Client: My target is cytochrome c oxidase subunit 6b-3 from flowering plants: MEDEIELKTAPADFRFPTTNQTRHCFTRYIEFHRCTTAKGEDANECERFAKYYRALCPGEWVDKWNEQRETGTFPGPL

The starting design is an 84-residue minibinder: PSPEELALEELEELLDEMGEFPKEFEDLLIDMISYLRDRGFPIVIRVAALRRAIEIIRREGIESAAEVERVVREIIREAEAANQ

Predicted complex (target, then binder):
């Protein structure tokens, strides 16, 4: 895997973000979950990261990443 | 910087600005952006829609989620009509 933010998804479909949007999406998703792990699920300071990734990330990606986190197979540095 | 990069920078600024709003408003605005993404609109257009929604909420002094939903639906309708 070259760059994890580059990812395998090449956008041939406008519904899926470009490489820059993918990088921002994935980074903010990781930042959110690291934040809640460190500060608690209810911490208000983590919510801005959630807004970012919800604004950028396709819902299918978030659903898949949530499943991967539950099964311990998530590919990012959590 | 490219138009995409400028839009991503503006998106972060707008998301910070809407932190002043009730959570219900924020959720509706995020849903709008996500809907437009699923409909294939580029990031520049989606960010412009968010900017406009925030401007309307502030200008009209909107205080209810029902009115925010009305604004969101109108912006979506206008974006889809312009895309025909």
């Amino acid at each position: 895997m070259e760059d994890e933010i580059e990812l395998k998804t090449a956008p041939a479909d406008f519904r899926f973000p470009t490489t820059n949007q993918t990088r921002h999406c994935f980074t903010r998703y990781i930042e959110f979950h690291r934040c809640t792990t460190a500060k608690g699920e209810d911490a208000n300071e983590c919510e801005r990261f959630a807004k970012y990734y919800r604004a950028l990330c396709p819902g299918e990606w978030v659903d898949k990443w949530n499943e991967q986190r539950e099964t311990g197979t998530f590919p990012g540095p959590l | 910087p490219s138009p995409e990069e400028l839009a991503l920078e503006e998106l972060e600024e707008l998301l910070d600005e809407m932190g002043e709003f009730p959570k219900e408003f924020e959720d509706l605005l995020i849903d709008m952006i996500s809907y437009l993404r699923d409909r294939g609109f580029p990031i520049v257009i989606r960010v412009a829609a968010l900017r406009r929604a925030i401007e309307i909420i502030r200008r009209e002094g909107i205080e209810s989620a029902a009115e925010v939903e009305r604004v969101v639906r109108e912006i979506i309708r206008e974006a889809e009509a312009a895309n025909q």

Where does it sit?

Consultant: The binder's first helix lies along the target's Thr18, Asn20, Gln21, Arg28, Arg48, Tyr52, Ala55 and Leu56. Its second helix meets target residues from Lys51 to Pro58, and its third reaches Gln21. All structures here are computed, and every verdict on binding is a prediction drawn from the modeled interface, not a measurement.

Client: What happens with isoleucine in place of the binder's Leu8?

Consultant: Predicted affinity falls. Leu8, in the first helix, rests against the target's Asn20, Gln21 and Leu56. This candidate has no reliable docked arrangement, so contacts cannot explain the drop.

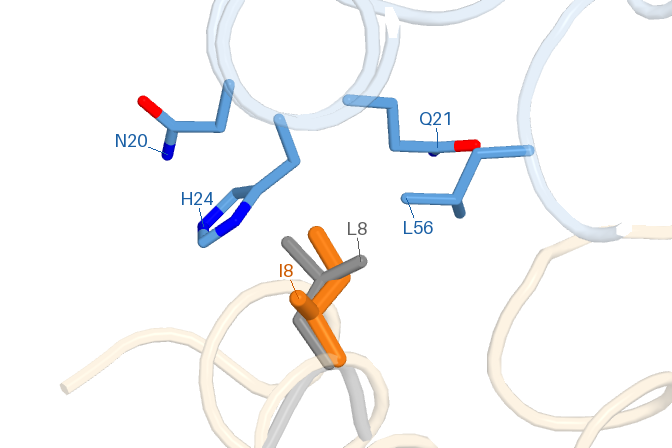
Isoleucine in place of Leu8, overlaid on the earlier pose near target Asn20, Gln21 and Leu56, with the old side chain gray, the new orange and target residues blue. Only one of the repeated predictions is pictured each time, with dashes for its possible hydrogen bonds; the text follows the consensus of the predictions, so the two can differ.

Client: And lysine in place of Glu4?

Consultant: That is predicted to weaken binding. Glu4 hydrogen-bonds to the target's Thr18 and Gln21. Lysine cannot accept hydrogen bonds as a carboxylate does, which may be why the complex becomes uncertain.

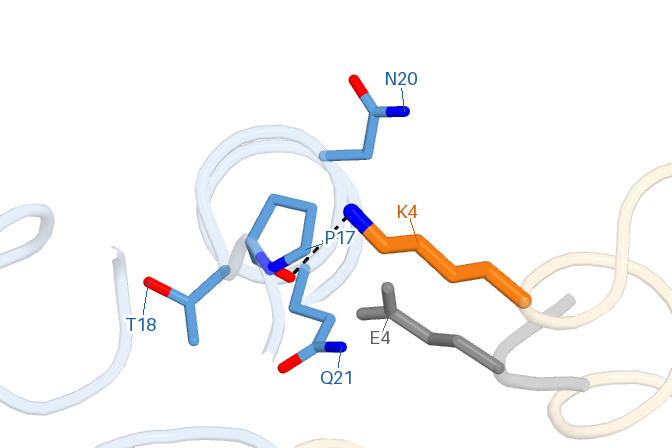
Lysine in place of Glu4, near target Thr18, Asn20 and Gln21.

Client: Arginine in place of Glu12?

Consultant: The predicted effect is negative. Glu12 forms a salt bridge with the target's Arg28 and leans on Tyr52. No dependable pose emerges, plausibly because positive charge would now face positive charge.

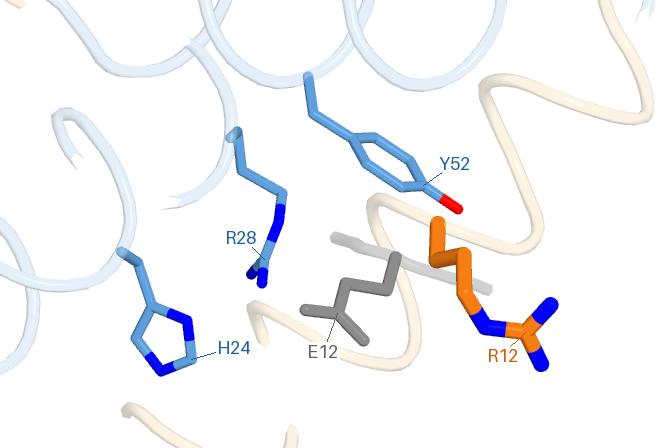
Arginine in place of Glu12, near target Arg28 and Tyr52.

Client: In the second helix, what about glutamine in place of Glu26?

Consultant: Predicted affinity rises, making this the baseline. A salt bridge and packing with the target's Lys51 give way to a hydrogen bond, while the binder's Arg37 loses touch with Pro58. A neutral amide evidently can partner this lysine, though the contacts don't explain the gain.

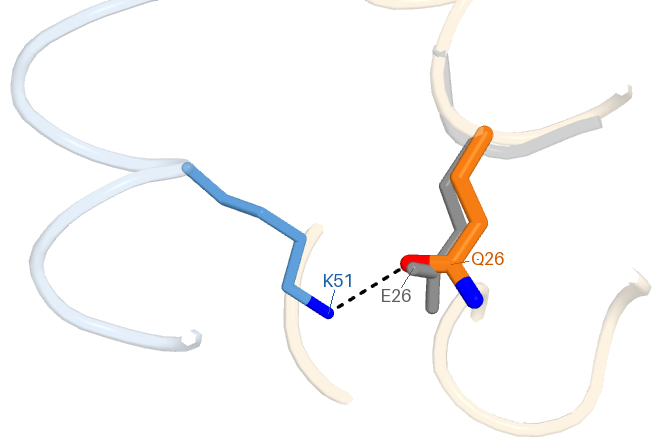
Glutamine in place of Glu26, beside target Lys51.

Client: With Gln26 present, how does isoleucine in place of Leu8 fare?

Consultant: Now it is predicted to strengthen binding, and it joins the baseline. The side chain trades the target's Leu56 for Asn20 while keeping Gln21 and His24. The binder's Glu4 gains a hydrogen bond to Asn20, and its Leu15 packs against Ala55. The helix may seat better, but the benefit appears to depend on the surrounding sequence.

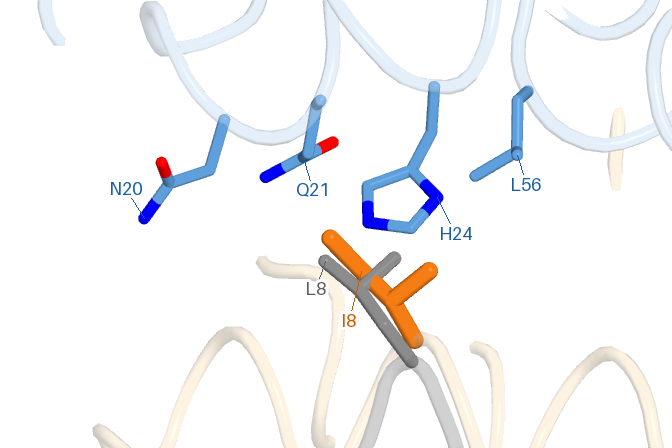
Isoleucine in place of Leu8, among target Asn20, Gln21, His24 and Leu56.

Client: Serine in place of Glu12, with alanine in place of Asp16?

Consultant: Predicted affinity falls sharply, with no trustworthy pose. These acids pair with the target's Arg28 and Arg48 respectively, and both touch Tyr52. Small neutral residues cannot make those salt bridges, a likely cause, though the swaps can't be judged separately.

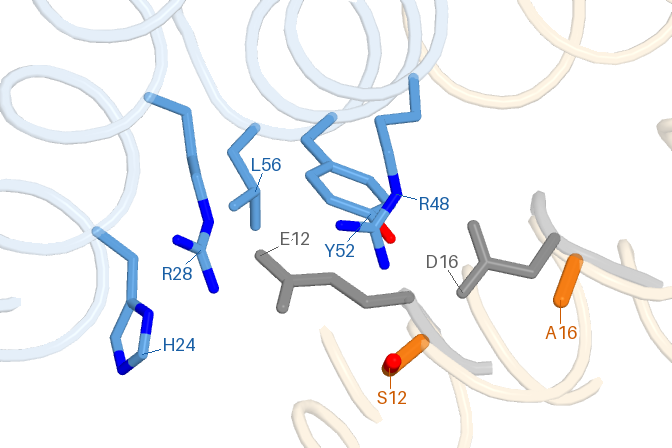
Serine in place of Glu12 and alanine in place of Asp16, overlaid on the earlier pose near target Arg28, Arg48 and Tyr52.

Client: Take arginine in place of Glu4, tyrosine in place of Ile8, asparagine in place of Gln26 and leucine in place of Ile30.

Consultant: This candidate is predicted to impair binding severely. Arg4 only grazes the target's Asn20, giving up the glutamate's hydrogen bonds, and the binder's Asp16 loses its bond to Tyr52. Yet Tyr8 reaches Leu56 and adds hydrogen bonds, Asn26 still bonds to Lys51, and Leu30 adds Ala55. The losses may outweigh those additions, but no swap is isolated.

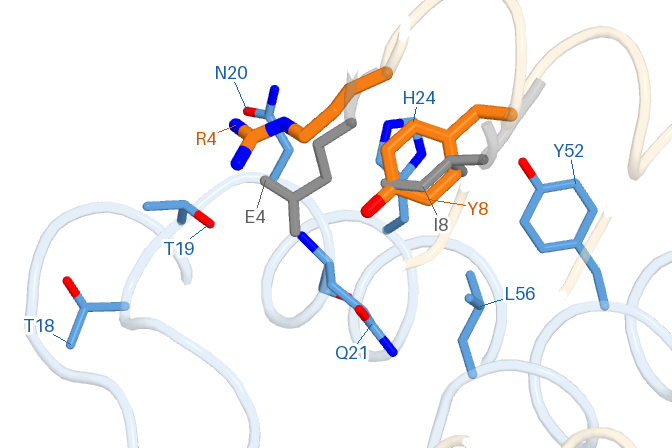
Arginine in place of Glu4 and tyrosine in place of Ile8, near target Thr18, Asn20, Gln21 and Tyr52.

Client: Lysine in place of Glu4, plus valine in place of Ile43?

Consultant: The predicted effect is strongly negative. Lys4 makes no lasting contact, and the shorter Val43, in the third helix, scarcely reaches the target's Gln21. The binder's Leu11 also leaves Leu56. Weakening the hold on Gln21 from both helices probably contributes.

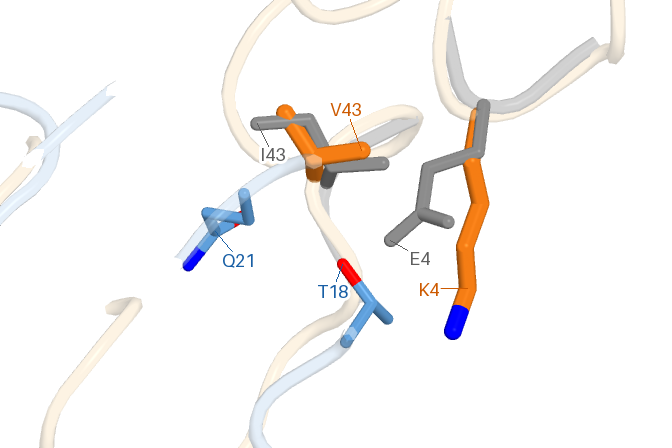
Lysine in place of Glu4 and valine in place of Ile43, with the old binder overlaid on the new pose near target Thr18 and Gln21.

Client: How about arginine in place of Tyr35 and isoleucine in place of Phe41?

Consultant: Together they are predicted to improve binding, and both enter the baseline. Neither position, one in the second helix and one in the following loop, touches the target consistently before or after. Contacts leave this gain unexplained.

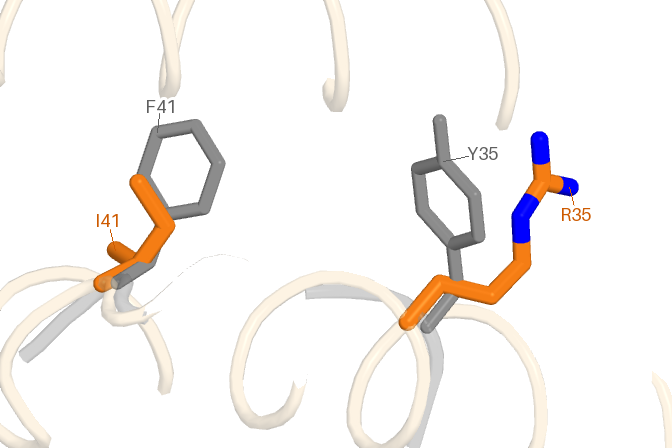
Arginine in place of Tyr35 and isoleucine in place of Phe41, with no target residue close enough to draw.

Client: Consider asparagine in place of Ser2, lysine in place of Glu4, methionine in place of Ile43 and isoleucine in place of Arg46.

Consultant: Predicted affinity falls. Position 2 still brushes the target's Asn20, and Met43 keeps the packing on Gln21. But Lys4 and Ile46 forfeit their predecessors' hydrogen bonds, including those to Gln21, a plausible cost. The binder's Leu11 and Ser34 also lose contacts with Leu56 and Arg54 respectively.

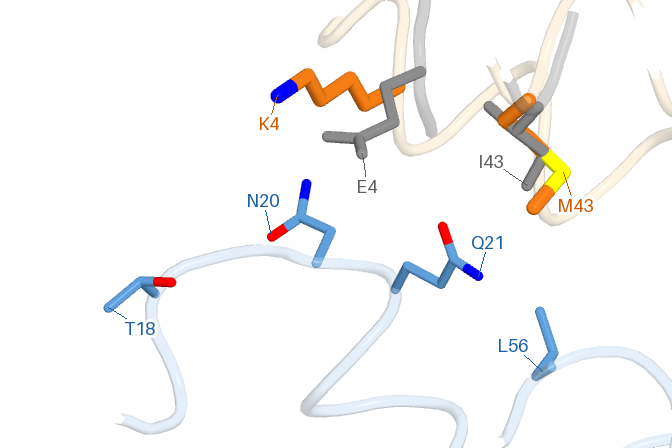
Lysine in place of Glu4 and methionine in place of Ile43, near target Thr18, Asn20 and Gln21.

Client: Methionine in place of Ile8 and glutamate in place of Asp16?

Consultant: The pair is predicted to weaken binding greatly. Met8 shifts from the target's Asn20 to Leu56, and the binder's Glu4 loses its bond to Asn20. Glu16 keeps the Arg48 salt bridge but neither bonds to nor packs against Tyr52. Retaining charge seems insufficient; side-chain length and shape may matter too.

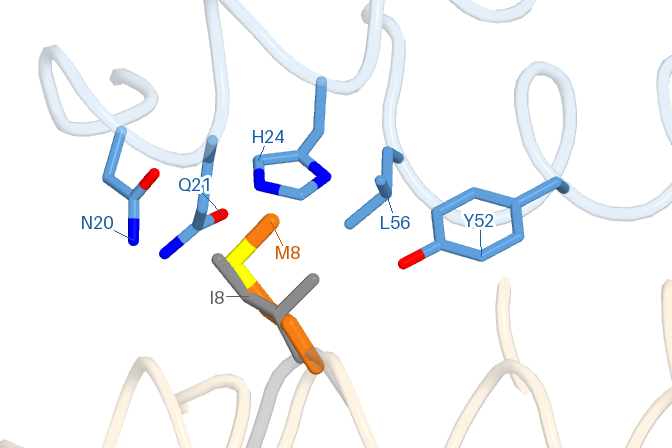
Methionine in place of Ile8, near target Asn20, Gln21, His24 and Leu56.

Client: What of methionine in place of Leu11, aspartate in place of Ile30, threonine in place of Ile33 and tyrosine in place of Arg37?

Consultant: Predicted affinity falls steeply, and the placement is unreliable. In the baseline, Leu11 packs against the target's Leu56, Ile30 against Lys51 and Arg54, and Ile33 against Ala55, while Arg37 bonds to the backbone of Arg54, Ala55 and Cys57. Making that packing more polar and removing the arginine could each hurt.

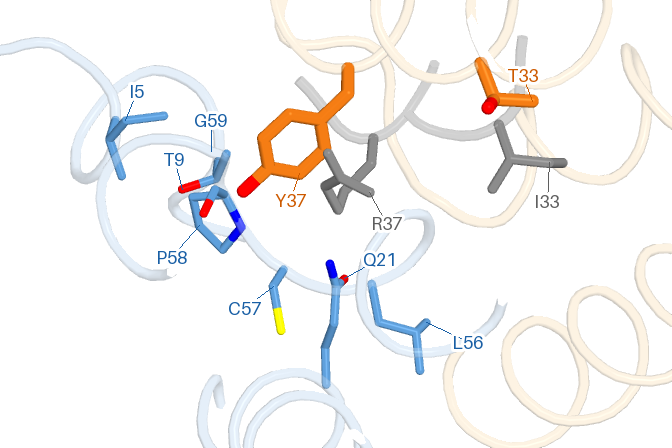
Tyrosine in place of Arg37 and threonine in place of Ile33, near target Leu56, Cys57 and Pro58.

Client: Just arginine in place of Leu11?

Consultant: Alone, it is predicted to impair binding badly, leaving no convincing pose. Leu11 lies against the target's Leu56, and a long, charged side chain presumably suits that hydrophobic spot poorly.

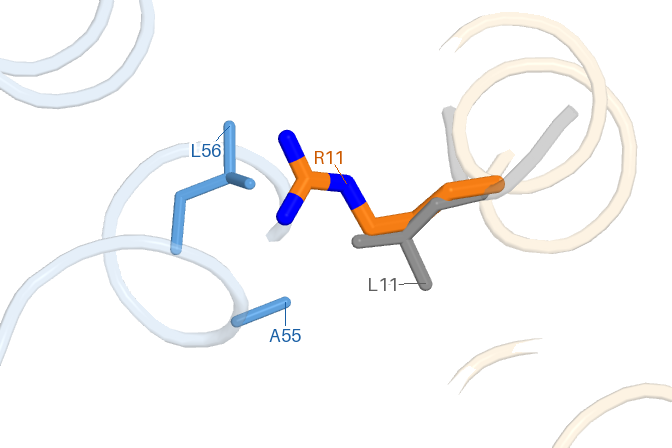
Arginine in place of Leu11, overlaid on the earlier pose beside target Ala55 and Leu56.

Client: Glutamine in place of Ser34?

Consultant: Predicted affinity is essentially unchanged, so the baseline keeps serine. Either residue hydrogen-bonds from the second helix to the backbone of the target's Arg54.

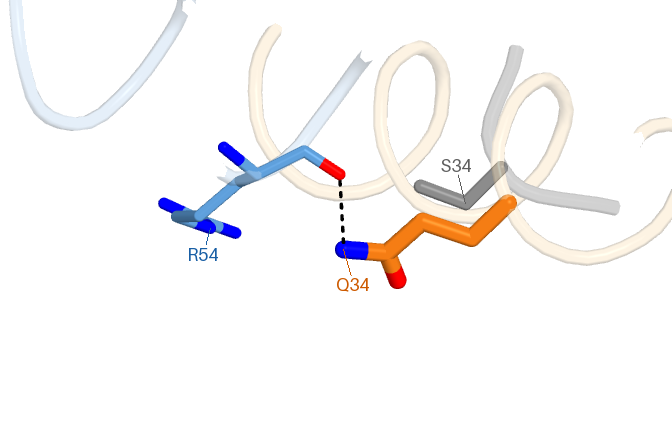
Glutamine in place of Ser34, beside target Arg54.

Client: Suppose we have lysine in place of Glu4, aspartate in place of Glu12, methionine in place of Gln26 and methionine in place of Asp38.

Consultant: The predicted effect is large and negative, without a credible pose. Asp38 has no regular partner to lose, but the other swaps put at risk Glu4's hydrogen bonds, Glu12's reach to the target's Arg28 and Gln26's bond to Lys51. Only Lys4 is known to lower the prediction by itself.

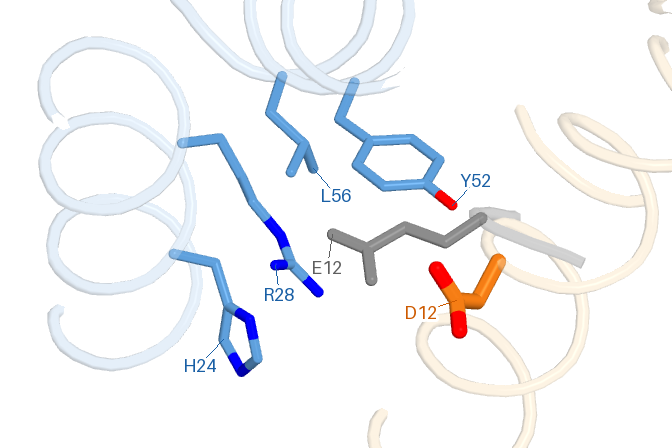
Aspartate in place of Glu12, overlaid on the earlier pose near target Arg28 and Tyr52.

Client: Valine in place of Ile30, with alanine in place of Arg37?

Consultant: Predicted affinity falls a long way. Val30 preserves the packing against the target's Lys51 and Arg54, but Ala37 cannot replace arginine's backbone hydrogen bonds, making it the likelier culprit. The binder's Asp27 and Ser34 also release Arg54, and Glu4 releases Asn20, although Asp38 gains a bond to Gly59's backbone.

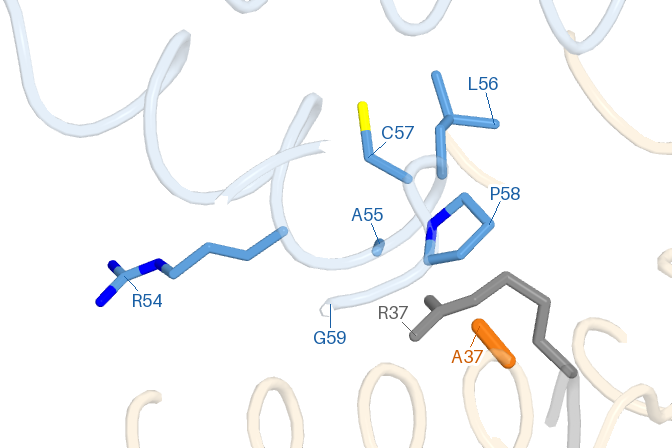
Alanine in place of Arg37, near target Arg54, Ala55 and Cys57.

Client: And alanine in place of Leu6, glutamine in place of Ser34, glutamate in place of Asp38 and leucine in place of Ile43?

Consultant: This candidate is predicted to strengthen binding and becomes the baseline. Gln34 now bonds to the target's backbone at Ala55 and Cys57 as well as Arg54. The binder's Arg37 gives up Ala55 and engages Arg15, which Glu38 touches lightly. Leu43 keeps Gln21, Ala6 stays clear of the target, and Leu11 moves from Leu56 to Ala55. The wider bonding may help, but Gln34 alone made no real difference, so credit belongs to the combination.

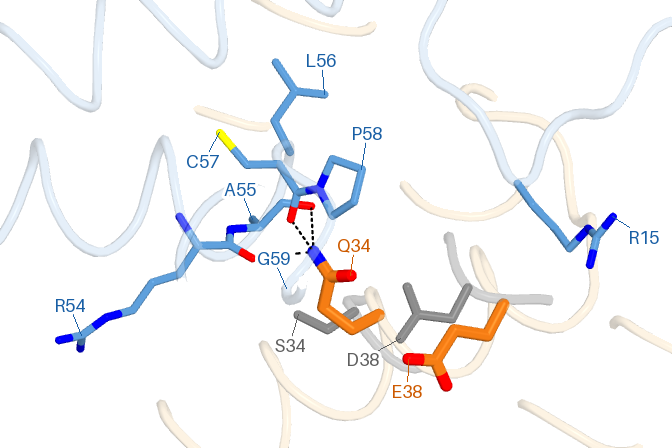
Glutamine in place of Ser34 and glutamate in place of Asp38, near target Arg15, Arg54, Ala55 and Cys57.

Client: Which design comes out best overall?

Consultant: That last one, with a confidently modeled interface and predicted binding far stronger than at the start. It carries Ala6, Ile8, Gln26, Gln34, Arg35, Glu38, Ile41 and Leu43: PSPEEAAIEELEELLDEMGEFPKEFQDLLIDMIQRLRERGIPLVIRVAALRRAIEIIRREGIESAAEVERVVREIIREAEAANQ

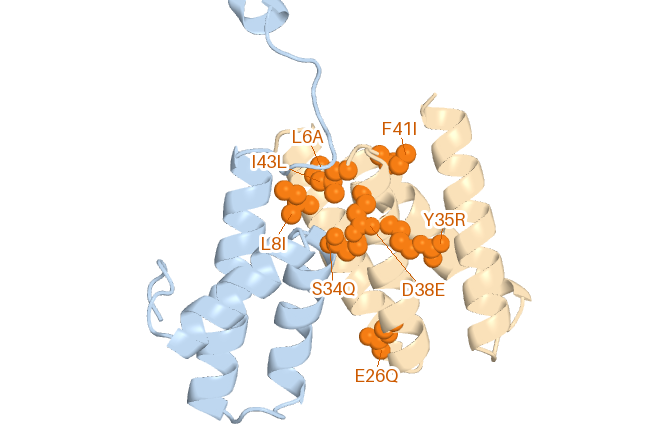
The final complex, with the target pale blue, the binder pale orange and side chains that differ from the start as orange spheres.

Client: So what does this target want from a binder?

Consultant: The predictions favor acids along the binder's first helix: Glu4 for the target's Thr18, Asn20 and Gln21, Glu12 for Arg28, and Asp16 for Arg48 and Tyr52. They favor hydrophobic packing from Leu11, Leu15 and Ile33 around the target's Ala55, from Ile30 against Lys51 and Arg54, and from Leu43 and Ile8 against Gln21, with isoleucine preferred at 8 only once Gln26 is present.

In the second helix, they favor neutral Gln26 facing the target's Lys51, and hydrogen-bond donors at 34 and 37 for its backbone around Arg54 to Cys57 and at Arg15. They argue against positive charge at binder positions 4, 11 or 12 and, less conclusively because those swaps come in groups, against changing Asp16, shortening Glu12 or removing Arg37.